A glutamate held between two binder arginines marked this site on saccharopine dehydrogenase from the Terrabacteria group. Nearby, the first strand of the 69-residue minibinder paired with a strand near the target's C-terminus. All structures and binding outcomes here were computer predictions, not measurements.

Target sequence: MKITVLGGAGDMGSRAVRDLAKSEEVTELVIADINIAAAKKLADALGEKVKAVYIDANRPETLISAMQGKDVVASAMGPFYKFEKVAVEAAIASNVHYVSICDDYDAAESILTLDEKAKNANLSILTGLGWTPGISNILARKGADELDEVEEINIYWAGSASDATGLAVTLHTIHIFTGKVTSFIDGKKIEIPAGSGKEKVEFLEPLDFVDMYHLGHPEPVTLPLYLEGVKTVTLKGGLKESYLNKLAIVISRLGLTNTPSKKQFVGNVIKTVLPILEKIQKPAVPLSGIRVDVKGYLNGKRQHLVYQAVDHMSNLTGVPLAIGAMMMARGEITRKGVFAPEAAVNPDRFIKELAERNIKVVQTKGVS

Starting binder: MKESDYNYQYQEYSYLDGVEIVRLRRWPKGSEASDKDAPGTTFQYFNLNDPEEKAAFEKAHERYKKYRQ

Structure prediction before any mutation:
Amino acid sequence: MKITVLGGAGDMGSRAVRDLAKSEEVTELVIADINIAAAKKLADALGEKVKAVYIDANRPETLISAMQGKDVVASAMGPFYKFEKVAVEAAIASNVHYVSICDDYDAAESILTLDEKAKNANLSILTGLGWTPGISNILARKGADELDEVEEINIYWAGSASDATGLAVTLHTIHIFTGKVTSFIDGKKIEIPAGSGKEKVEFLEPLDFVDMYHLGHPEPVTLPLYLEGVKTVTLKGGLKESYLNKLAIVISRLGLTNTPSKKQFVGNVIKTVLPILEKIQKPAVPLSGIRVDVKGYLNGKRQHLVYQAVDHMSNLTGVPLAIGAMMMARGEITRKGVFAPEAAVNPDRFIKELAERNIKVVQTKGVS
Amino acid sequence: MKESDYNYQYQEYSYLDGVEIVRLRRWPKGSEASDKDAPGTTFQYFNLNDPEEKAAFEKAHERYKKYRQ
Repeated sequence: MKITVLGGAGDMGSRAVRDLAKSEEVTELVIADINIAAAKKLADALGEKVKAVYIDANRPETLISAMQGKDVVASAMGPFYKFEKVAVEAAIASNVHYVSICDDYDAAESILTLDEKAKNANLSILTGLGWTPGISNILARKGADELDEVEEINIYWAGSASDATGLAVTLHTIHIFTGKVTSFIDGKKIEIPAGSGKEKVEFLEPLDFVDMYHLGHPEPVTLPLYLEGVKTVTLKGGLKESYLNKLAIVISRLGLTNTPSKKQFVGNVIKTVLPILEKIQKPAVPLSGIRVDVKGYLNGKRQHLVYQAVDHMSNLTGVPLAIGAMMMARGEITRKGVFAPEAAVNPDRFIKELAERNIKVVQTKGVS
Repeated sequence: MKESDYNYQYQEYSYLDGVEIVRLRRWPKGSEASDKDAPGTTFQYFNLNDPEEKAAFEKAHERYKKYRQ
């Protein structure tokens, strides 16, 4: 199989590239990135079947050139609200299957308009196969398939400043706590203030209890399209470092992050103060987590299924992308058109592939 | 503190590769479950795929049921 990875020199894309490079089934692997120097360095480290090419998403001819003659294109090329649609259009023009880690619900909705074009080309365009969205969607499908009626799905993700560069995760957290997010409640899309709805949720050890808040991802938009009868789909996230969540909320409520210059100023202040705050606070474990609660009925009895995983953020995001690309190239994903993972990815097959890479999914069940 | 002064929780962890872990947790009434440092808090983990750990779990679980009432 021949695979191109867009954004393959980035943090998440390079994790997918390293996984794909280990497979003997992959006979050609192209790292396509605007940072050609980083792409070449990675390709040189991985062997002769791995090549590097320059792309610029603002120049679609470079995307088409990188896709020619390939079986599947895997995309970690952000920002997705800007580039997902142009990447999908290039894949259709190149007659190649496509899978991405797109985490922008507006971008996901935008490319759904290409569904008929993709079907007519006999192509599979799979959007949002990473950590969340991705693993989350598949676990939701797994739980729904075990029930007669699915009523409610609650998705929770926990990140850690110590699992990435602390400043970068902190600045991202501040950004996503601003504005409103889309949720699905009582059969309807609604808008909820970002950073509202505080809930303490238990993840697998060593993450344990983390404060969760309404944040924006595609799952509340996509799951209702494919899971008939579901009434409520919510998504909440947060950082293990609870003081960083509180800081992000206070800063957002004071209007300190509503312009680029204000964000820059606040970022510089946090950079100066963060080492002092870390001396006062217990260090967080450098791991990230996903928890998916599926609620409904089986044989007339109320059920509450809980699926979880814990790993480094890059593993939770990059490994799913690699698995999706390989499953698609093997013909294990046969749906045509534009779709989210819950529509067409076999949950048990995907979870098995995760386990082979030491990403272990756990079903948790309590009797108090 | 008496055993009746604690909350008790039984939790299963079913790995999809077939590994089965159970946790018995105890924490004092009046404290939140999230307070792992509350006095008398304990966590016991048992791998049910291991016969010795399974037997240890069964013994501990009977005590848990006794004090939960």

Below, residues numbered above 100 belong to the target and the rest to the binder. Each mutant was built on and compared with the baseline, the best design up to that point.

## Mutant 1: L16→F

L16, in the loop after the first strand, lay against target K142, I351 and V361 and shared a backbone hydrogen bond with V361. For this binder, L16→F was predicted to help binding. The phenylalanine lost the hydrogen bond but kept all three neighbours and also reached Y307, so its ring probably filled this largely nonpolar pocket better. The mutant became the baseline.

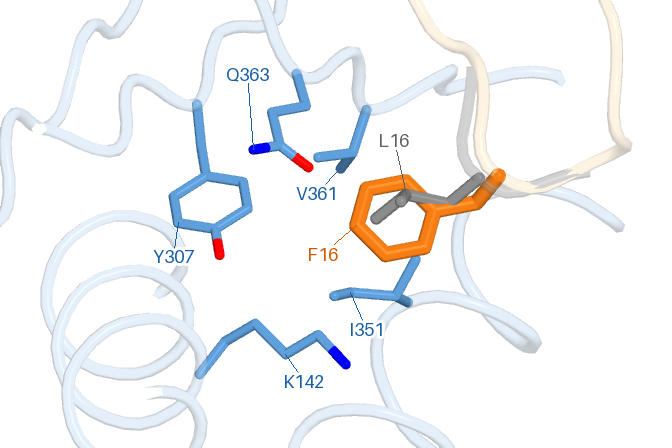
L16→F beside target K142, Y307, I351 and V361, with the old side chain gray, the new one orange and target residues blue. The close-ups each come from a single predicted structure, whose polar contacts are dashed; the discussion ignores those that don't recur across predictions.

## Mutant 2: E12→L

E12, on the first strand, touched target K365 and paired with its backbone. Grafting E12→L onto the baseline improved its modelled grip. Leucine kept only the backbone bond, while elsewhere A33 met F209 and R68 bonded to the V367 backbone. Leucine may have suited the strand better, though its own contacts did not explain the gain. The change was carried forward.

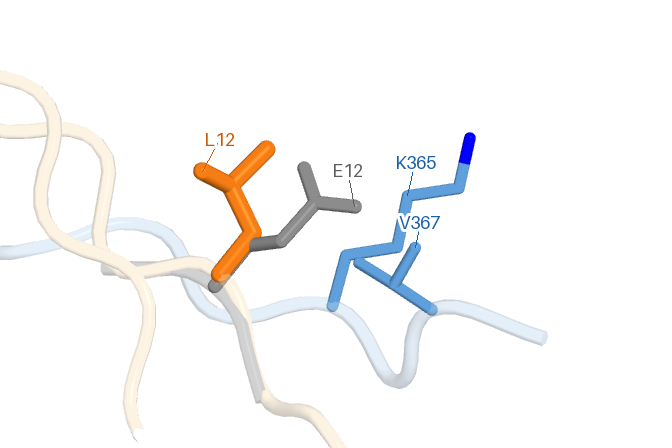
E12→L beside target K365 and V367.

## Mutant 3: R68→V

R68, in the binder's tail, rested on target S368 and hydrogen-bonded to the backbones of V367 and S368. With R68→V, recognition of the target was expected to continue about unaltered. Valine still touched S368 but made neither bond, suggesting that those bonds contributed little. The baseline kept R68.

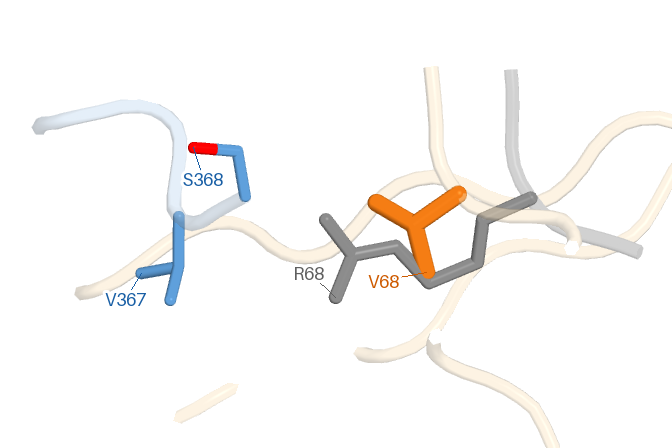
R68→V near target V367 and S368.

## Mutant 4: R23→T/Y45→N

R23, on the second strand, formed salt bridges with target E202 and E205, and Y45, on the third, hydrogen-bonded to E205. The computed verdict on R23→T/Y45→N was greatly reduced binding. Neither shorter side chain held a lasting contact, and A33 left F209. Releasing the acidic patch was the likely cost, though this mutant could not separate the two changes. Both were dropped.

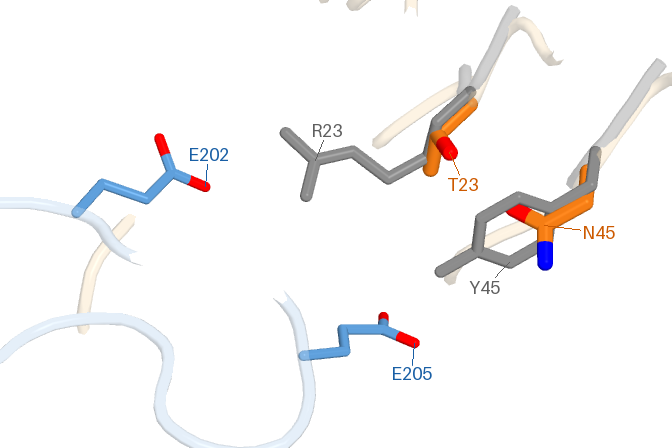
R23→T/Y45→N with target E202 and E205.

## Mutant 5: S14→L

S14, on the first strand, paired with the backbone of target Q363. After S14→L, the binder was predicted to bind much as before. Leucine preserved the pairing and leaned on Q363, while A33 lost F209. The backbone seemed to matter more than the side chain here, and S14 stayed.

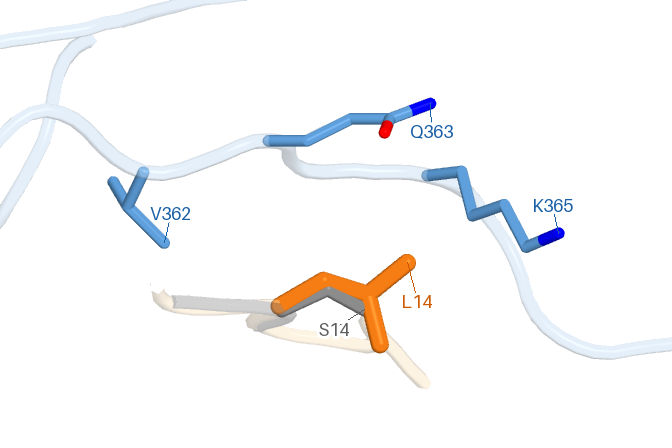
S14→L alongside target V362, Q363 and K365.

## Mutant 6: Y10→R

Y10, early in the first strand, lay against target V367 and bonded to its backbone. The Y10→R mutant was computed to be detrimental. Arginine only grazed G366, and the contacts of Y13 with T364 and R68 with V367 also vanished. An aromatic ring against the valine probably helped hold this end of the strand pair together. Y10 was retained.

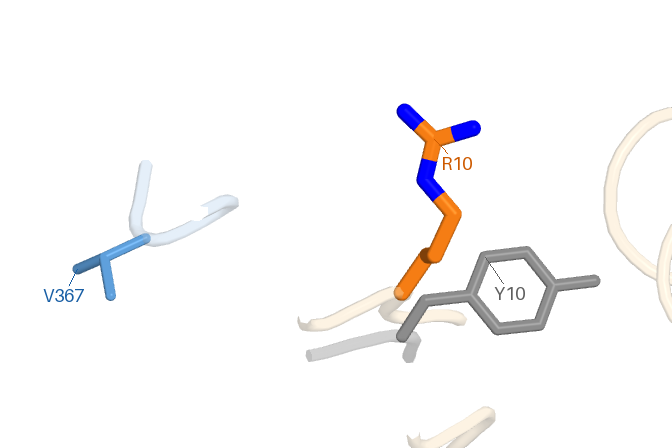
Y10→R next to target V367.

## Mutant 7: Y15→V

Y15, at the end of the first strand, rested on target V362. In the prediction, Y15→V hindered binding severely. Yet valine touched both K360 and V362, and D17 gained a salt bridge to K360, so the contacts did not explain the loss. The larger ring may have buried more surface. The change was discarded.

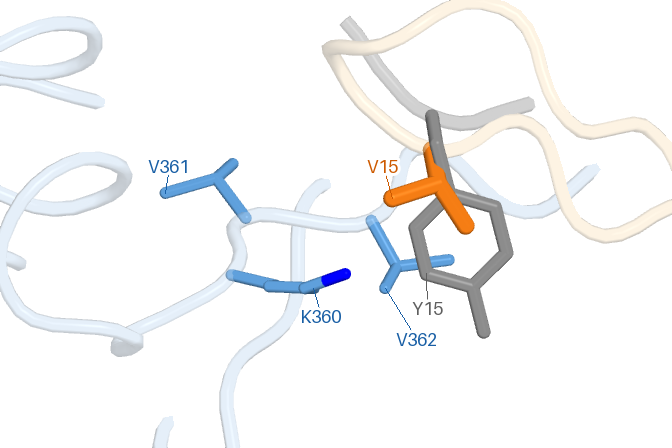
Y15→V beside target K360, V361 and V362.

## Mutant 8: F16→I

F16 sat among target K142, Y307, I351 and V361. Placing F16→I on the baseline loosened its predicted grip. Of those four, isoleucine reached only I351, although H61 gained a distant bond to the S368 backbone. The shorter, β-branched side chain apparently left the pocket underfilled, and F16 stayed.

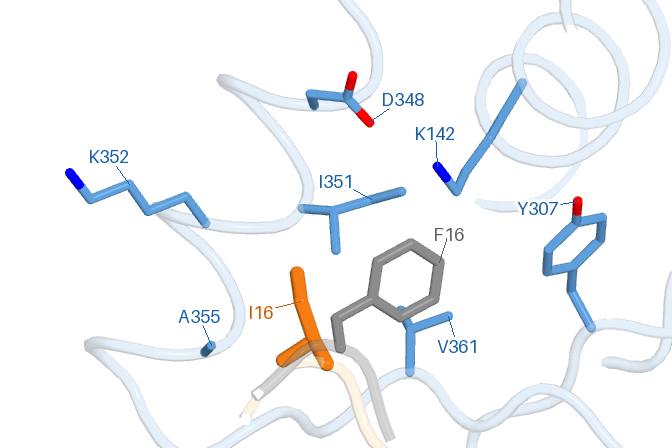
F16→I among target residues including K142, Y307, I351 and V361.

## Mutant 9: F16→S/Y45→I

F16 occupied its pocket, while Y45 hydrogen-bonded to target E205. With F16→S/Y45→I, recognition was expected to deteriorate sharply. Serine touched only V361, bonding to its backbone, and isoleucine found no stable partner. D17 gained a salt bridge to K360, and A33 left F209. The new polar contacts apparently could not offset the combined loss of two rings, and neither change was kept.

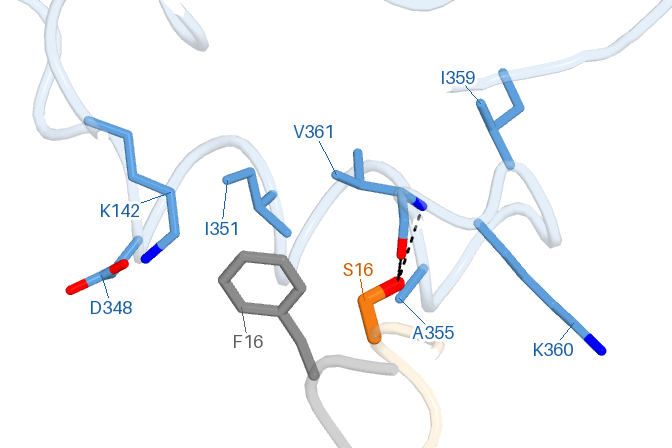
F16→S with target K142, I351, K360 and V361.

## Mutant 10: F16→Y/R25→F

F16 contacted target K142, Y307, I351 and V361, and R25, on the second strand, formed a salt bridge with E202. The modelled verdict on F16→Y/R25→F was much weaker binding. Tyrosine shifted to D348, I351 and K352, bonding to the D348 backbone. F25 held no lasting contact, and A33 lost F209. The displaced ring, the missing charge or both could have been responsible. The baseline stood.

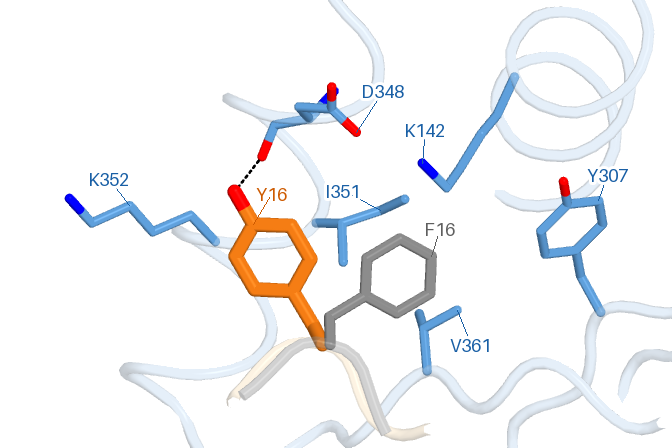
F16→Y with target Y307, D348, I351 and K352.

## Mutant 11: L12→D/R68→S

L12 paired with the backbone of target K365, and R68 bonded to V367 and S368. After L12→D/R68→S, the binder was predicted to bind more loosely. Aspartate kept the pairing and touched K365 and V367, while serine disengaged. Since R68→V had been tolerated, suspicion fell on aspartate, a poor strand former, but the lost tail contact could also have mattered. Both changes were set aside.

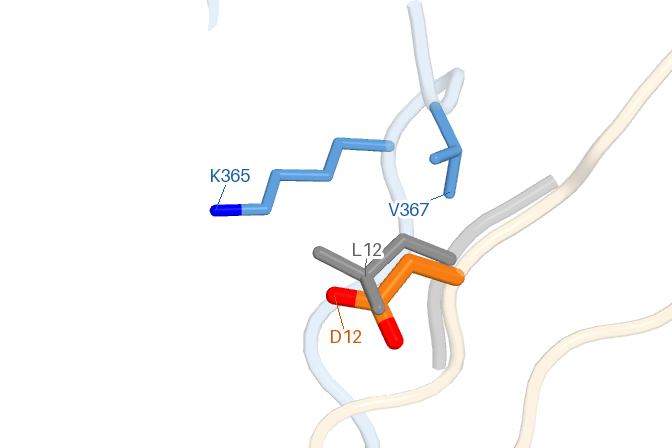
L12→D beside target K365 and V367.

## Mutant 12: F16→W

The F16 ring lay between target K142, Y307, I351 and V361. The prediction for F16→W came out as detrimental. Tryptophan lost all four neighbours and touched A355 instead, probably because its double ring was too bulky for the pocket. F16 remained.

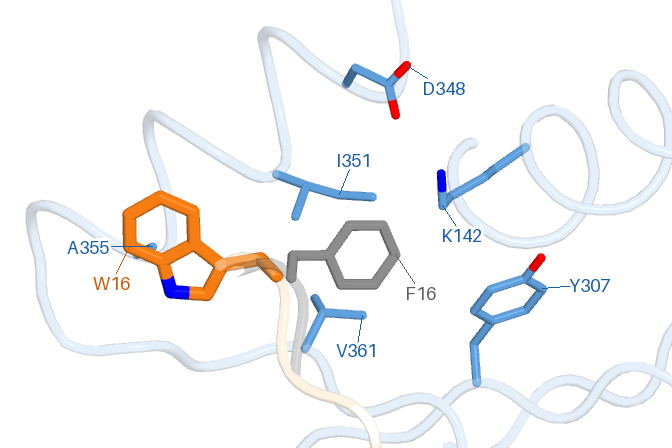
F16→W with target Y307, I351, A355 and V361.

## Mutant 13: Y10→F/Q11→M

On the first strand, Y10 touched and paired with target V367, and Q11 lay against T364. For this binder, Y10→F/Q11→M helped computed binding. The new residues kept those contacts, while H61 gained a bond to the S368 backbone and R68 lost its bond to V367. Less polar side chains may have packed more favorably, though neither change could be credited alone. The pair entered the baseline.

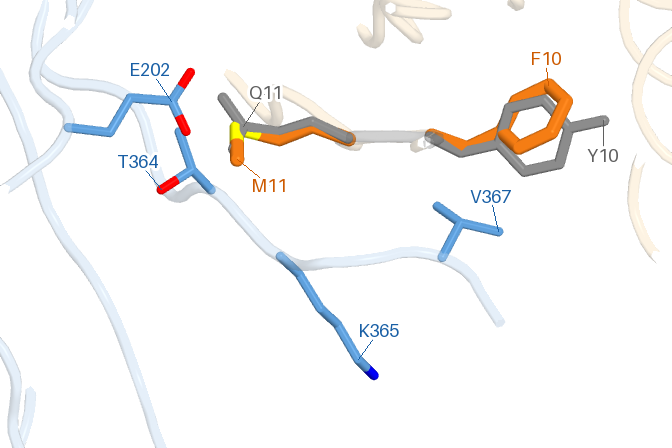
Y10→F/Q11→M with target E202, T364, K365 and V367.

## Mutant 14: Q9→I/L12→V

Q9, on the first strand, only brushed target E202, and L12 paired with K365. Adding Q9→I/L12→V to the baseline greatly loosened its modelled grip. Isoleucine had no stable partner, while valine kept the backbone bond and touched V367. These small differences did not account for so large a loss, especially as both new residues generally suit strands. Neither was adopted.

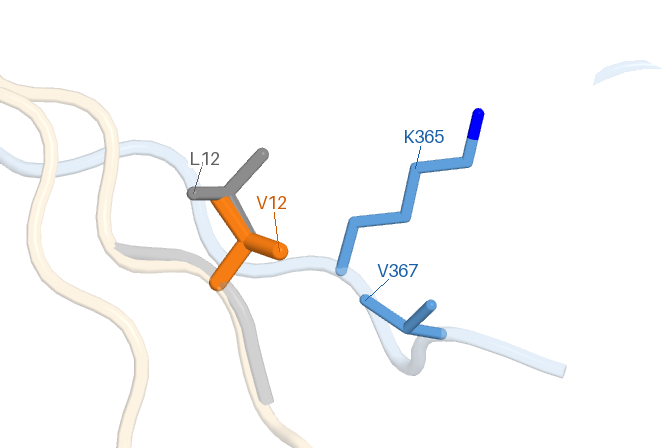
L12→V beside target K365 and V367.

## Mutant 15: A33→P

A33, in a binder loop, rested on target F209. With A33→P, recognition was expected to stay about the same. Proline kept that contact, while S34 slipped off K200. Either small nonpolar residue seemed adequate against the ring, and the baseline kept alanine.

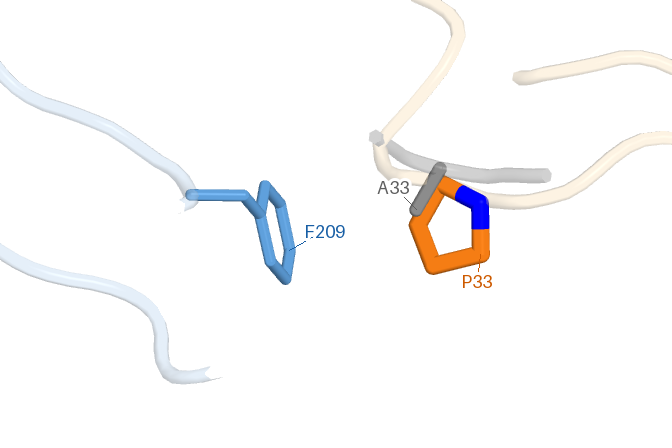
A33→P next to target F209.

## Mutant 16: R23→I

R23 bridged target E202 and E205. The predicted verdict on R23→I was greatly reduced binding. Isoleucine held neither glutamate and S34 left K200, although M11 gained a contact with G366 and K36 with D208. This single change isolated R23, and together with mutant 4 it suggested that the acidic patch needed a long, positive side chain. It was not kept.

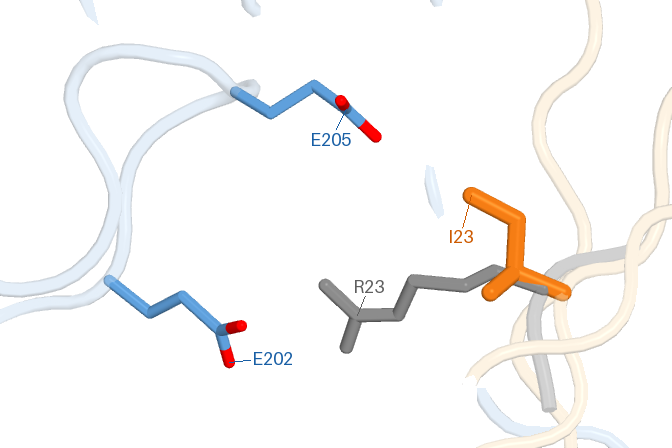
R23→I with target E202 and E205.

## What the predictions favored

The best design was mutant 13, which carried Y10→F/Q11→M/E12→L/L16→F. It was predicted to bind far better than the start, and its interface was modelled with confidence.

Final binder: MKESDYNYQFMLYSYFDGVEIVRLRRWPKGSEASDKDAPGTTFQYFNLNDPEEKAAFEKAHERYKKYRQ

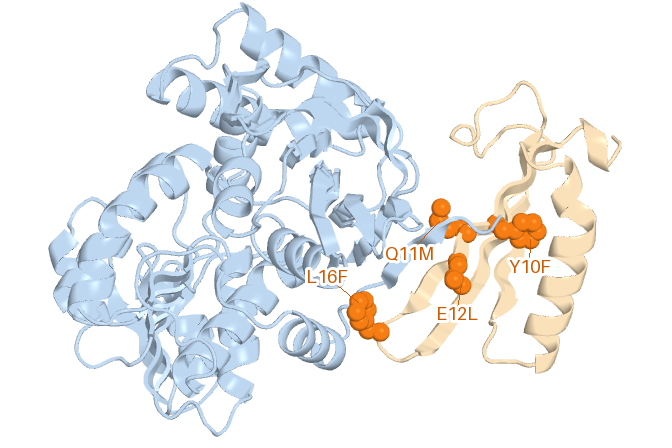
The final complex, with the target pale blue, the binder pale orange and side chains that differ from the start as orange spheres.

The predictions favored a binder strand whose backbone paired with target V367, K365 and Q363 through positions 10, 12 and 14. Along it, they preferred phenylalanine at 10 together with methionine at 11, leucine at 12 and tyrosine at 15. Just beyond, phenylalanine at 16 suited the pocket of K142, Y307, I351 and V361 better than leucine, isoleucine or tryptophan. At the acidic patch of E202 and E205 they favored arginine at 23, probably supported by R25 and Y45, which were changed only in combinations.

Positions 14, 33 and 68 each tolerated the single change tried. The changes to avoid, by these predictions, were removing the positive charge facing the glutamates, replacing the rings at 10 or 15, and underfilling or crowding the pocket at 16. Acidic or β-branched residues at 12 also looked unfavorable, though aspartate and valine were never tested alone.